Q: A phenylalanine sits among tyrosines and aliphatic side chains on the strands of the target, a DUF4329 domain-containing protein from Lachnospiraceae.

The target sequence is: MIFFDPRSRSDEDYQKDVENGKYDAFRRSDVGGVYTYQTTSDGATLIKDVEPADNDKGHQQTDFLVENGYITSIHSHND

The starting minibinder is: SSEEAYKLIEEGIKESEKNPEIRKFLLKIKGIKLSEANAKQLVNTLRGLLNGKYSVKDKEFKALVMALIINMPEEANSEIKKFYRELKKSQ

A model of the two together, with the target as the first chain:
Amino acid sequence: MIFFDPRSRSDEDYQKDVENGKYDAFRRSDVGGVYTYQTTSDGATLIKDVEPADNDKGHQQTDFLVENGYITSIHSHND
Amino acid sequence: SSEEAYKLIEEGIKESEKNPEIRKFLLKIKGIKLSEANAKQLVNTLRGLLNGKYSVKDKEFKALVMALIINMPEEANSEIKKFYRELKKSQ
């Protein structure tokens, strides 16, 4: 079984996704995770924050939907 | 419009009367031309801090700041990054 680890993806791979239009941008977090940014069809900013879990096993993803400086949706999941 | 953007920044300055760090930052931003959408996003983000809805170290507030940075002109980005760094230090 092959587990996807966003930390193992290179910055070049994320930059390619930005160039291909999958994301508007990306940034590394301080702890080895990654933030990706994209504009929804409604004009909101979707931010996906993929971070290592607290117990250092697996990853936590938190999706934020931001409109005009408000968080309108938060959805967290592990894997 | 640029008039609405300026008005929104001025509202933020007035609302931040009792928070010197936010007020000082907005006075710096006032000299930078922002779109109405960018000014609205900035002021609403700062209102979340002013109203106590978020603290500086909340994951939610960090997400709001990152959304600001990606949507802002470079001139404003420099000031936003500096402000956020200074806020985190003061906790």

How do they meet?

A: Binder helix 4 lies across that phenylalanine, F64, and target Y35, Y37, V66 and I71. Helix 3 meets the target loop at N68 and G69. All structures and outcomes here are computed, and no experiment supports them.

Q: What do N44S in helix 3 and K59E and I70M in helix 4 do?

A: Predicted affinity decreases sharply. Originally, binder N44 hydrogen-bonds to target Y70 and the N68 backbone, while binder K59 and I70 rest against target F64 and Y37, respectively. The variant has no reliable placement, and no single edit can be blamed.

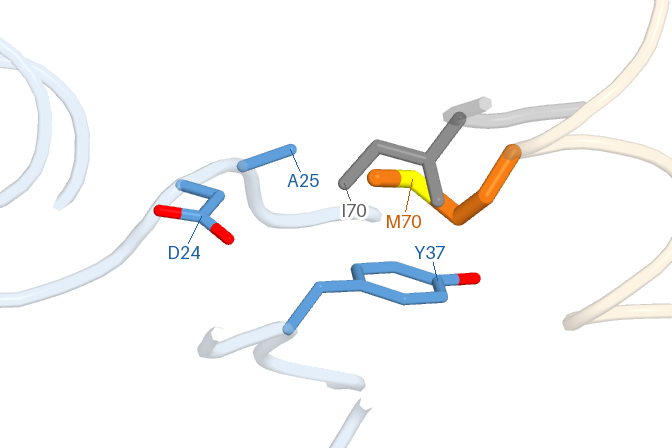
Binder I70M is shown with target D24, A25 and Y37, with the old side chain gray, the new one orange and target residues blue. Here and below, any dashes link polar atoms that lie close in one sampled model; the text follows the consensus of the predictions, so the two can differ.

Q: And binder T45L, in helix 3?

A: It is expected to hurt badly. The threonine only grazes target G69, and with leucine no convincing complex emerges. There may be too little room beside the loop for a longer side chain.

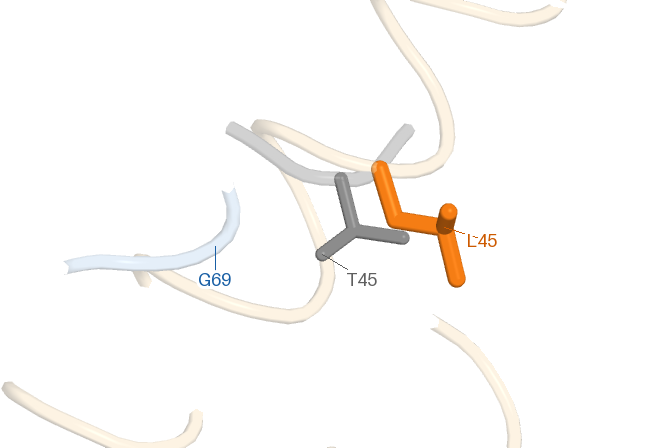
Binder T45L appears beside target G69.

Q: What about Q41N, A63M and L64N?

A: The predicted effect is strongly negative. Binder Q41 contacts target N68, A63 meets target F64, and L64 nestles among target V66, G69, Y70 and I71. The new contacts are uncertain, but polar asparagine plausibly suits that largely hydrophobic patch poorly.

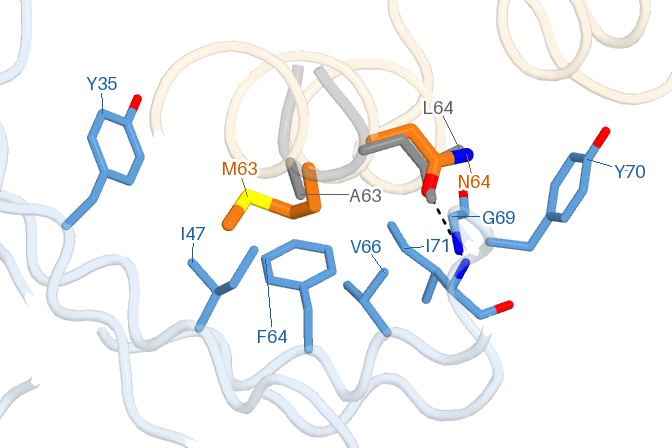
Binder A63M and L64N are shown with target F64, V66, Y70 and I71.

Q: How does Y54F, in a binder loop, fare?

A: It is inferior by the score. Either ring just brushes target I71, so the contacts do not explain the cost of removing the hydroxyl.

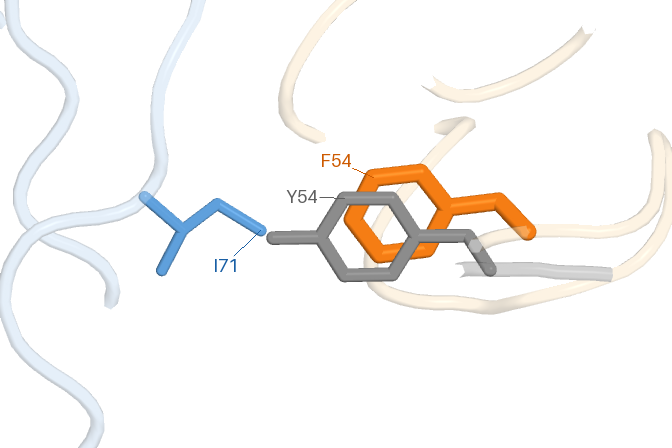
Binder Y54F appears with target I71.

Q: What follows from K40Q, N44L and I70Q?

A: They are expected to reduce affinity greatly, and the binding geometry becomes uncertain. Binder K40 hardly reaches target N68, so the other edits seem likelier causes. Leucine cannot make N44's side-chain hydrogen bonds, and glutamine puts a polar group where isoleucine covers target Y37.

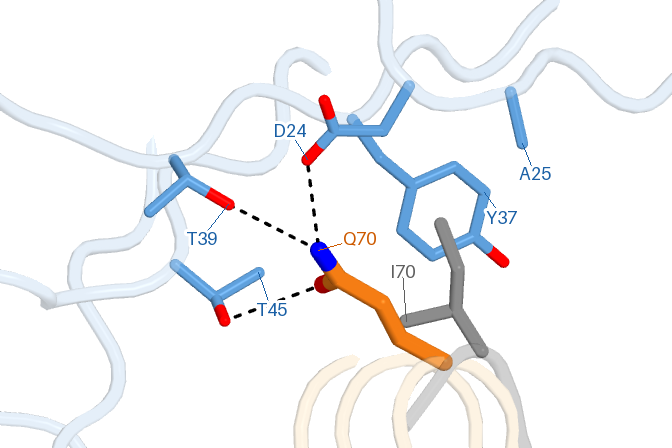
Binder I70Q is drawn with target D24, Y37, T39 and T45.

Q: And N71F, in helix 4?

A: Predicted affinity decreases steeply. Binder N71 hydrogen-bonds to target T45, which a phenyl ring cannot do. That loss, or the added bulk, may explain why the variant finds no dependable fit.

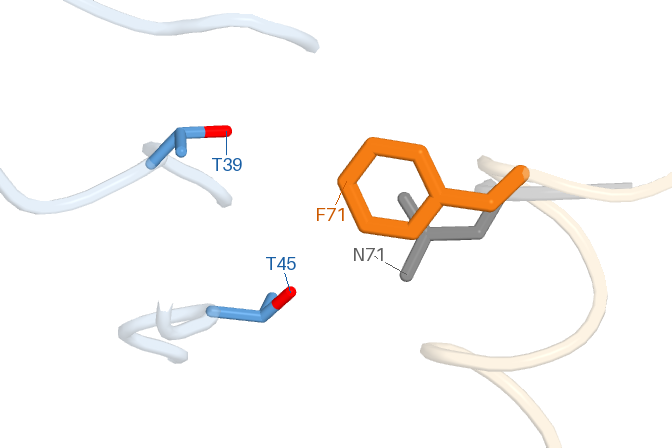
Binder N71F is overlaid on the earlier pose with target T39 and T45.

Q: What does I70Y do?

A: It is expected to enhance affinity, and this variant becomes the current lead. The tyrosine keeps isoleucine's contact with target Y37, adds packing against target D24, A25 and T45, and hydrogen-bonds to D24. A ring with a polar tip seems well matched to this mixed aromatic and polar surface.

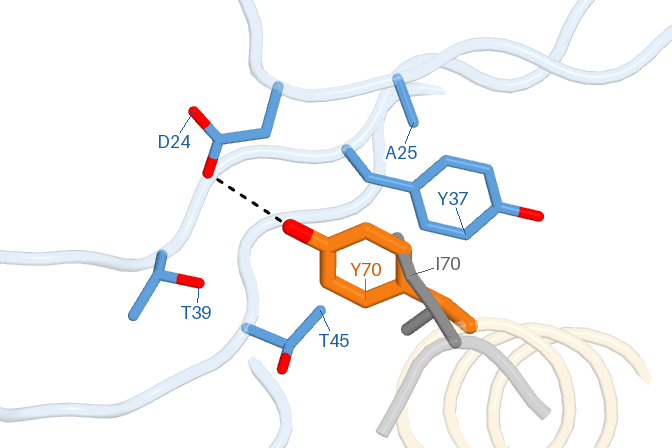
Binder I70Y is shown with target D24, A25, Y37, T39 and T45.

Q: With that carried forward, what about Q41H, L64M and A67V?

A: The variant is far inferior by the score and cannot be placed reliably. In the current lead, binder Q41 touches target N68, while L64 and A67 both lie against target V66. Reshaping the leucine or enlarging the alanine could spoil a close fit, though the effects are inseparable here.

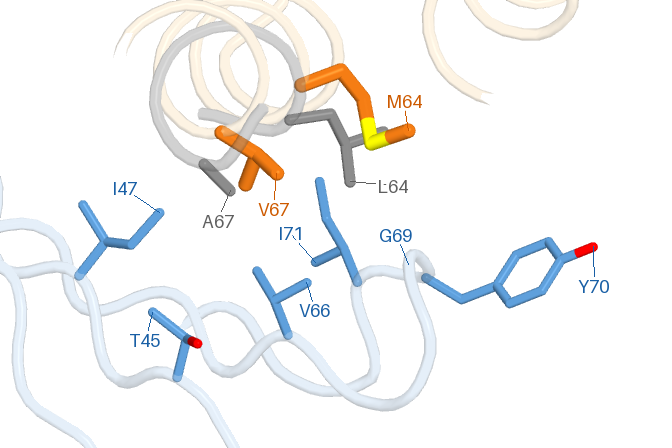
Binder L64M and A67V appear with target T45, V66, Y70 and I71.

Q: How about binder K40W, T45D and I69V?

A: Their predicted effect is heavily negative. The original residues only skim target N68, G69 and R27, respectively, and no trustworthy arrangement emerges afterward. Such faint contacts leave the loss unexplained.

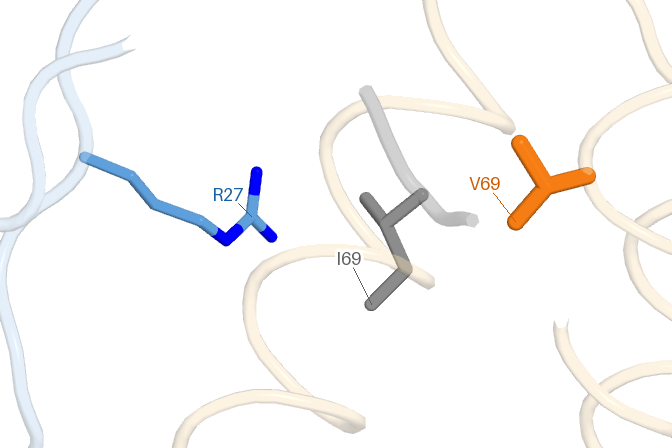
Binder I69V is superimposed on the earlier pose beside target R27.

Q: And binder T45V, E60F and A63I?

A: Predicted affinity increases greatly, so all three join I70Y in the current lead. Binder V45 now sits against target G69, which threonine only grazes. F60 keeps glutamate's contacts with target I71 and I74 and adds F64, while I63 extends alanine's reach from target F64 to I47 and I71. Fuller hydrophobic coverage probably helps, but no edit is isolated.

Elsewhere, binder K59 gains a salt bridge to target D49, M66 reaches target I47, and A67 meets target T45. Binder N44 loses its packing against target G69 and its hydrogen bond to target Y70, and K62 stops packing against target Y35.

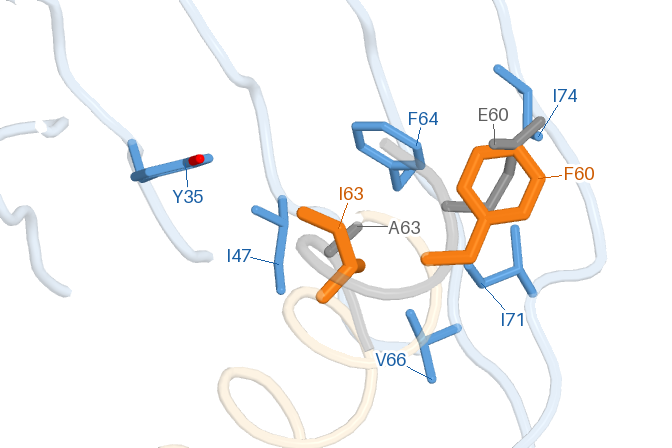
Binder A63I and E60F are shown with target I47, F64, I71 and I74.

Q: What happens with I63W?

A: It is expected to hurt severely. Binder I63 fits among target I47, F64 and I71, whereas tryptophan yields no credible placement. Since alanine and isoleucine are both accommodated, the indole is probably too large.

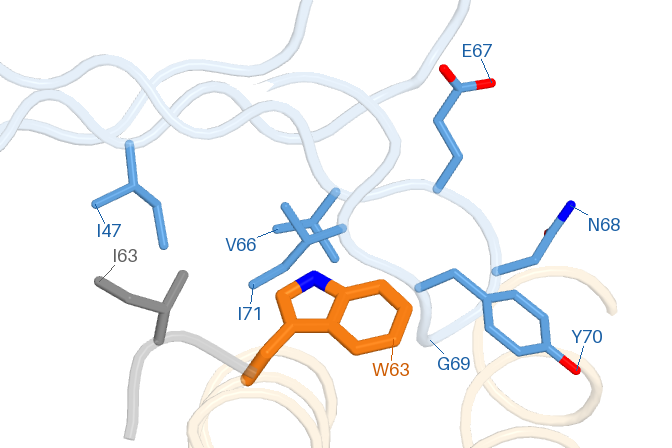
Binder I63W is laid onto the earlier pose with target I47, V66 and I71.

Q: What about Y54M, K62A and A67L?

A: Predicted affinity decreases markedly, with the new contacts unresolved. In the current lead, binder Y54 hydrogen-bonds to the target G69 backbone, and A67 fits against target T45 and V66. Losing that bond or crowding that spot may outweigh any relief from removing binder K62's positive charge near target R27.

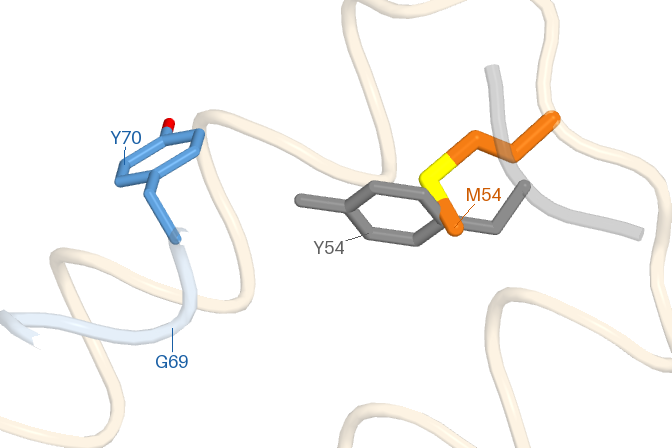
Binder Y54M is overlaid on the earlier pose with target G69 and Y70.

Q: And binder K59R, M66Q and Y70H?

A: The predicted effect is very negative, and the complex is poorly defined. Beforehand, binder K59 pairs with target D49, M66 covers target Y35, Y37 and I47, and binder Y70 hydrogen-bonds to target D24 and T39. Arginine keeps the charge, so glutamine's polarity or histidine's shorter reach may matter more.

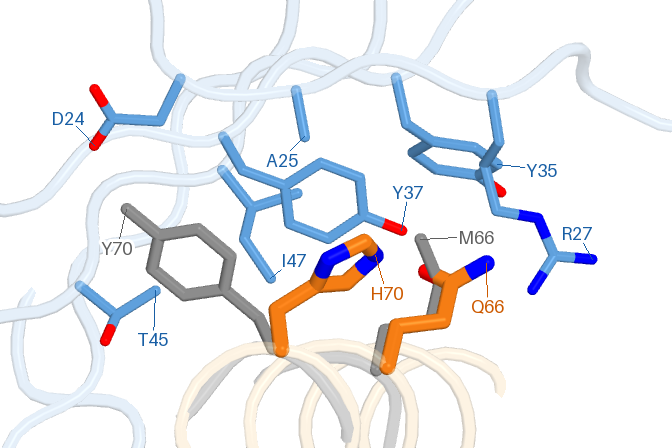
Binder Y70H and M66Q are placed on the earlier pose with target D24, Y35, Y37 and I47.

Q: How does K40L fare?

A: Predicted affinity is essentially unchanged, and the current lead stays. Leucine rests against target N68, which lysine scarcely reaches, but nonpolar contact with an amide probably offers little.

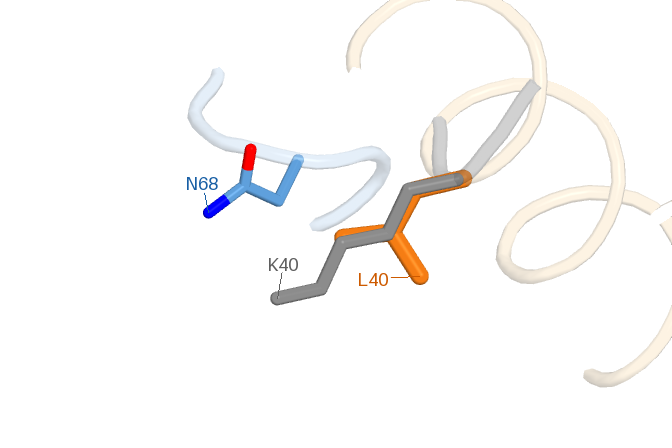
Binder K40L appears beside target N68.

Q: And Q41N by itself?

A: It is about level by the score and is not kept. Glutamine lies against target N68 and G69. Asparagine hydrogen-bonds to their backbones, while binder L64 loses its contact with G69, so gains and losses may cancel. This suggests that A63M or L64N drives the loss in the earlier variant containing Q41N.

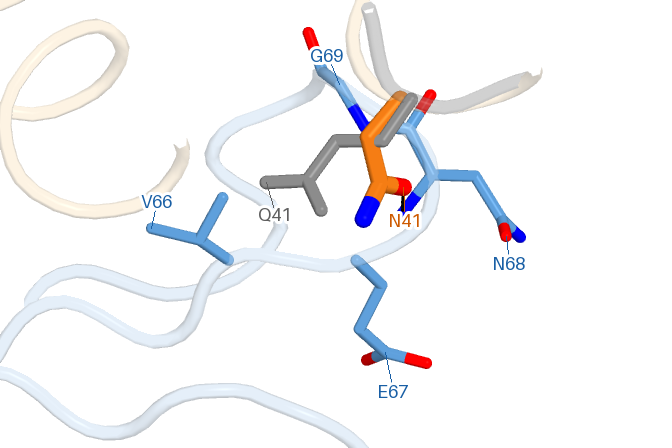
Binder Q41N is drawn with target V66, E67, N68 and G69.

Q: What does N44Q do?

A: It is expected to reduce affinity drastically. Binder N44 hydrogen-bonds to the target N68 backbone and leans on target Y70. Glutamine retains the amide yet gives no dependable pose, suggesting that length matters here.

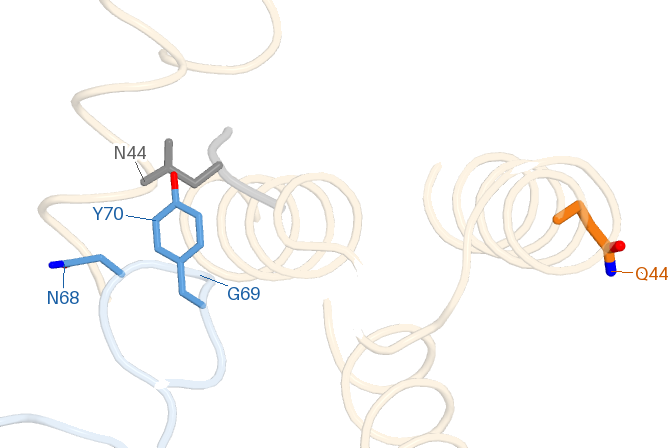
Binder N44Q is superimposed on the earlier pose with target N68, G69 and Y70.

Q: What about K40F, Q41L and K59R?

A: This variant is much inferior by the score, and it docks differently. Binder positions 40 and 41 leave the target's N68 loop: F40 meets target Y37 and I47, and L41 meets target Y35 and F64. R59 has no stable partner, whereas K59 pairs with target D49. The new hydrophobic pair may compete with helix 4 for the strands.

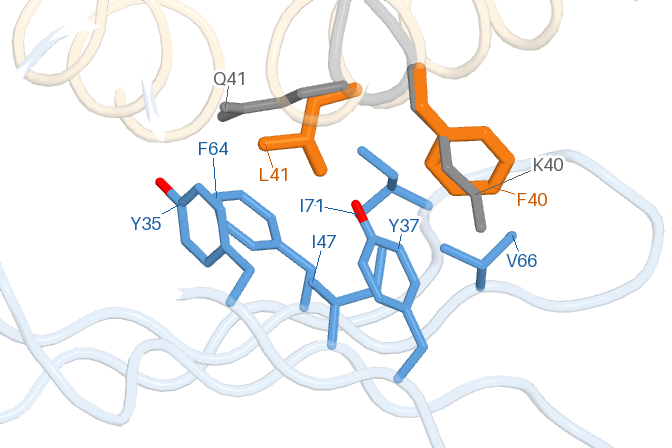
Binder Q41L and K40F are shown with target Y35, Y37, I47 and F64, with the old binder laid onto the new pose.

Q: Which design comes out best overall?

A: The one carrying binder T45V, E60F, A63I and I70Y, which has a confidently modelled interface and is far superior to the start by the score.

Its sequence is: SSEEAYKLIEEGIKESEKNPEIRKFLLKIKGIKLSEANAKQLVNVLRGLLNGKYSVKDKFFKILVMALIYNMPEEANSEIKKFYRELKKSQ

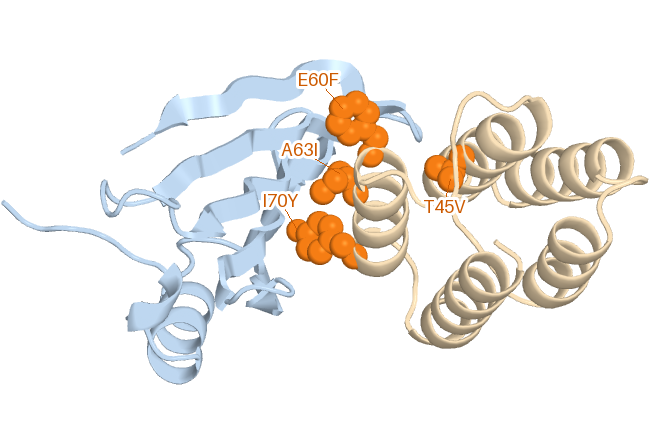
The whole final complex shows the target in pale blue, the binder in pale orange and side chains that differ from the start as orange spheres.

Q: What does this target want from a binder?

A: The predictions favor a hydrophobic helix face, with binder F60, I63, L64 and M66 covering the strands around target I47, F64 and I71, and a small A67 alongside. Around that core they favor well-placed polar groups: binder Y70 toward target D24 and T39, N71 toward target T45, K59 toward target D49, and N44 and Y54 toward the target loop's backbone. Binder positions 40 and 41 tolerate some single edits, and valine fits at 45.

They disfavor leucine at binder 45, tryptophan at 63, lengthening N44, and phenylalanine at 54 or 71. Less certainly, because those edits come in groups, they also disfavor polar replacements in the core and a competing hydrophobic patch on helix 3.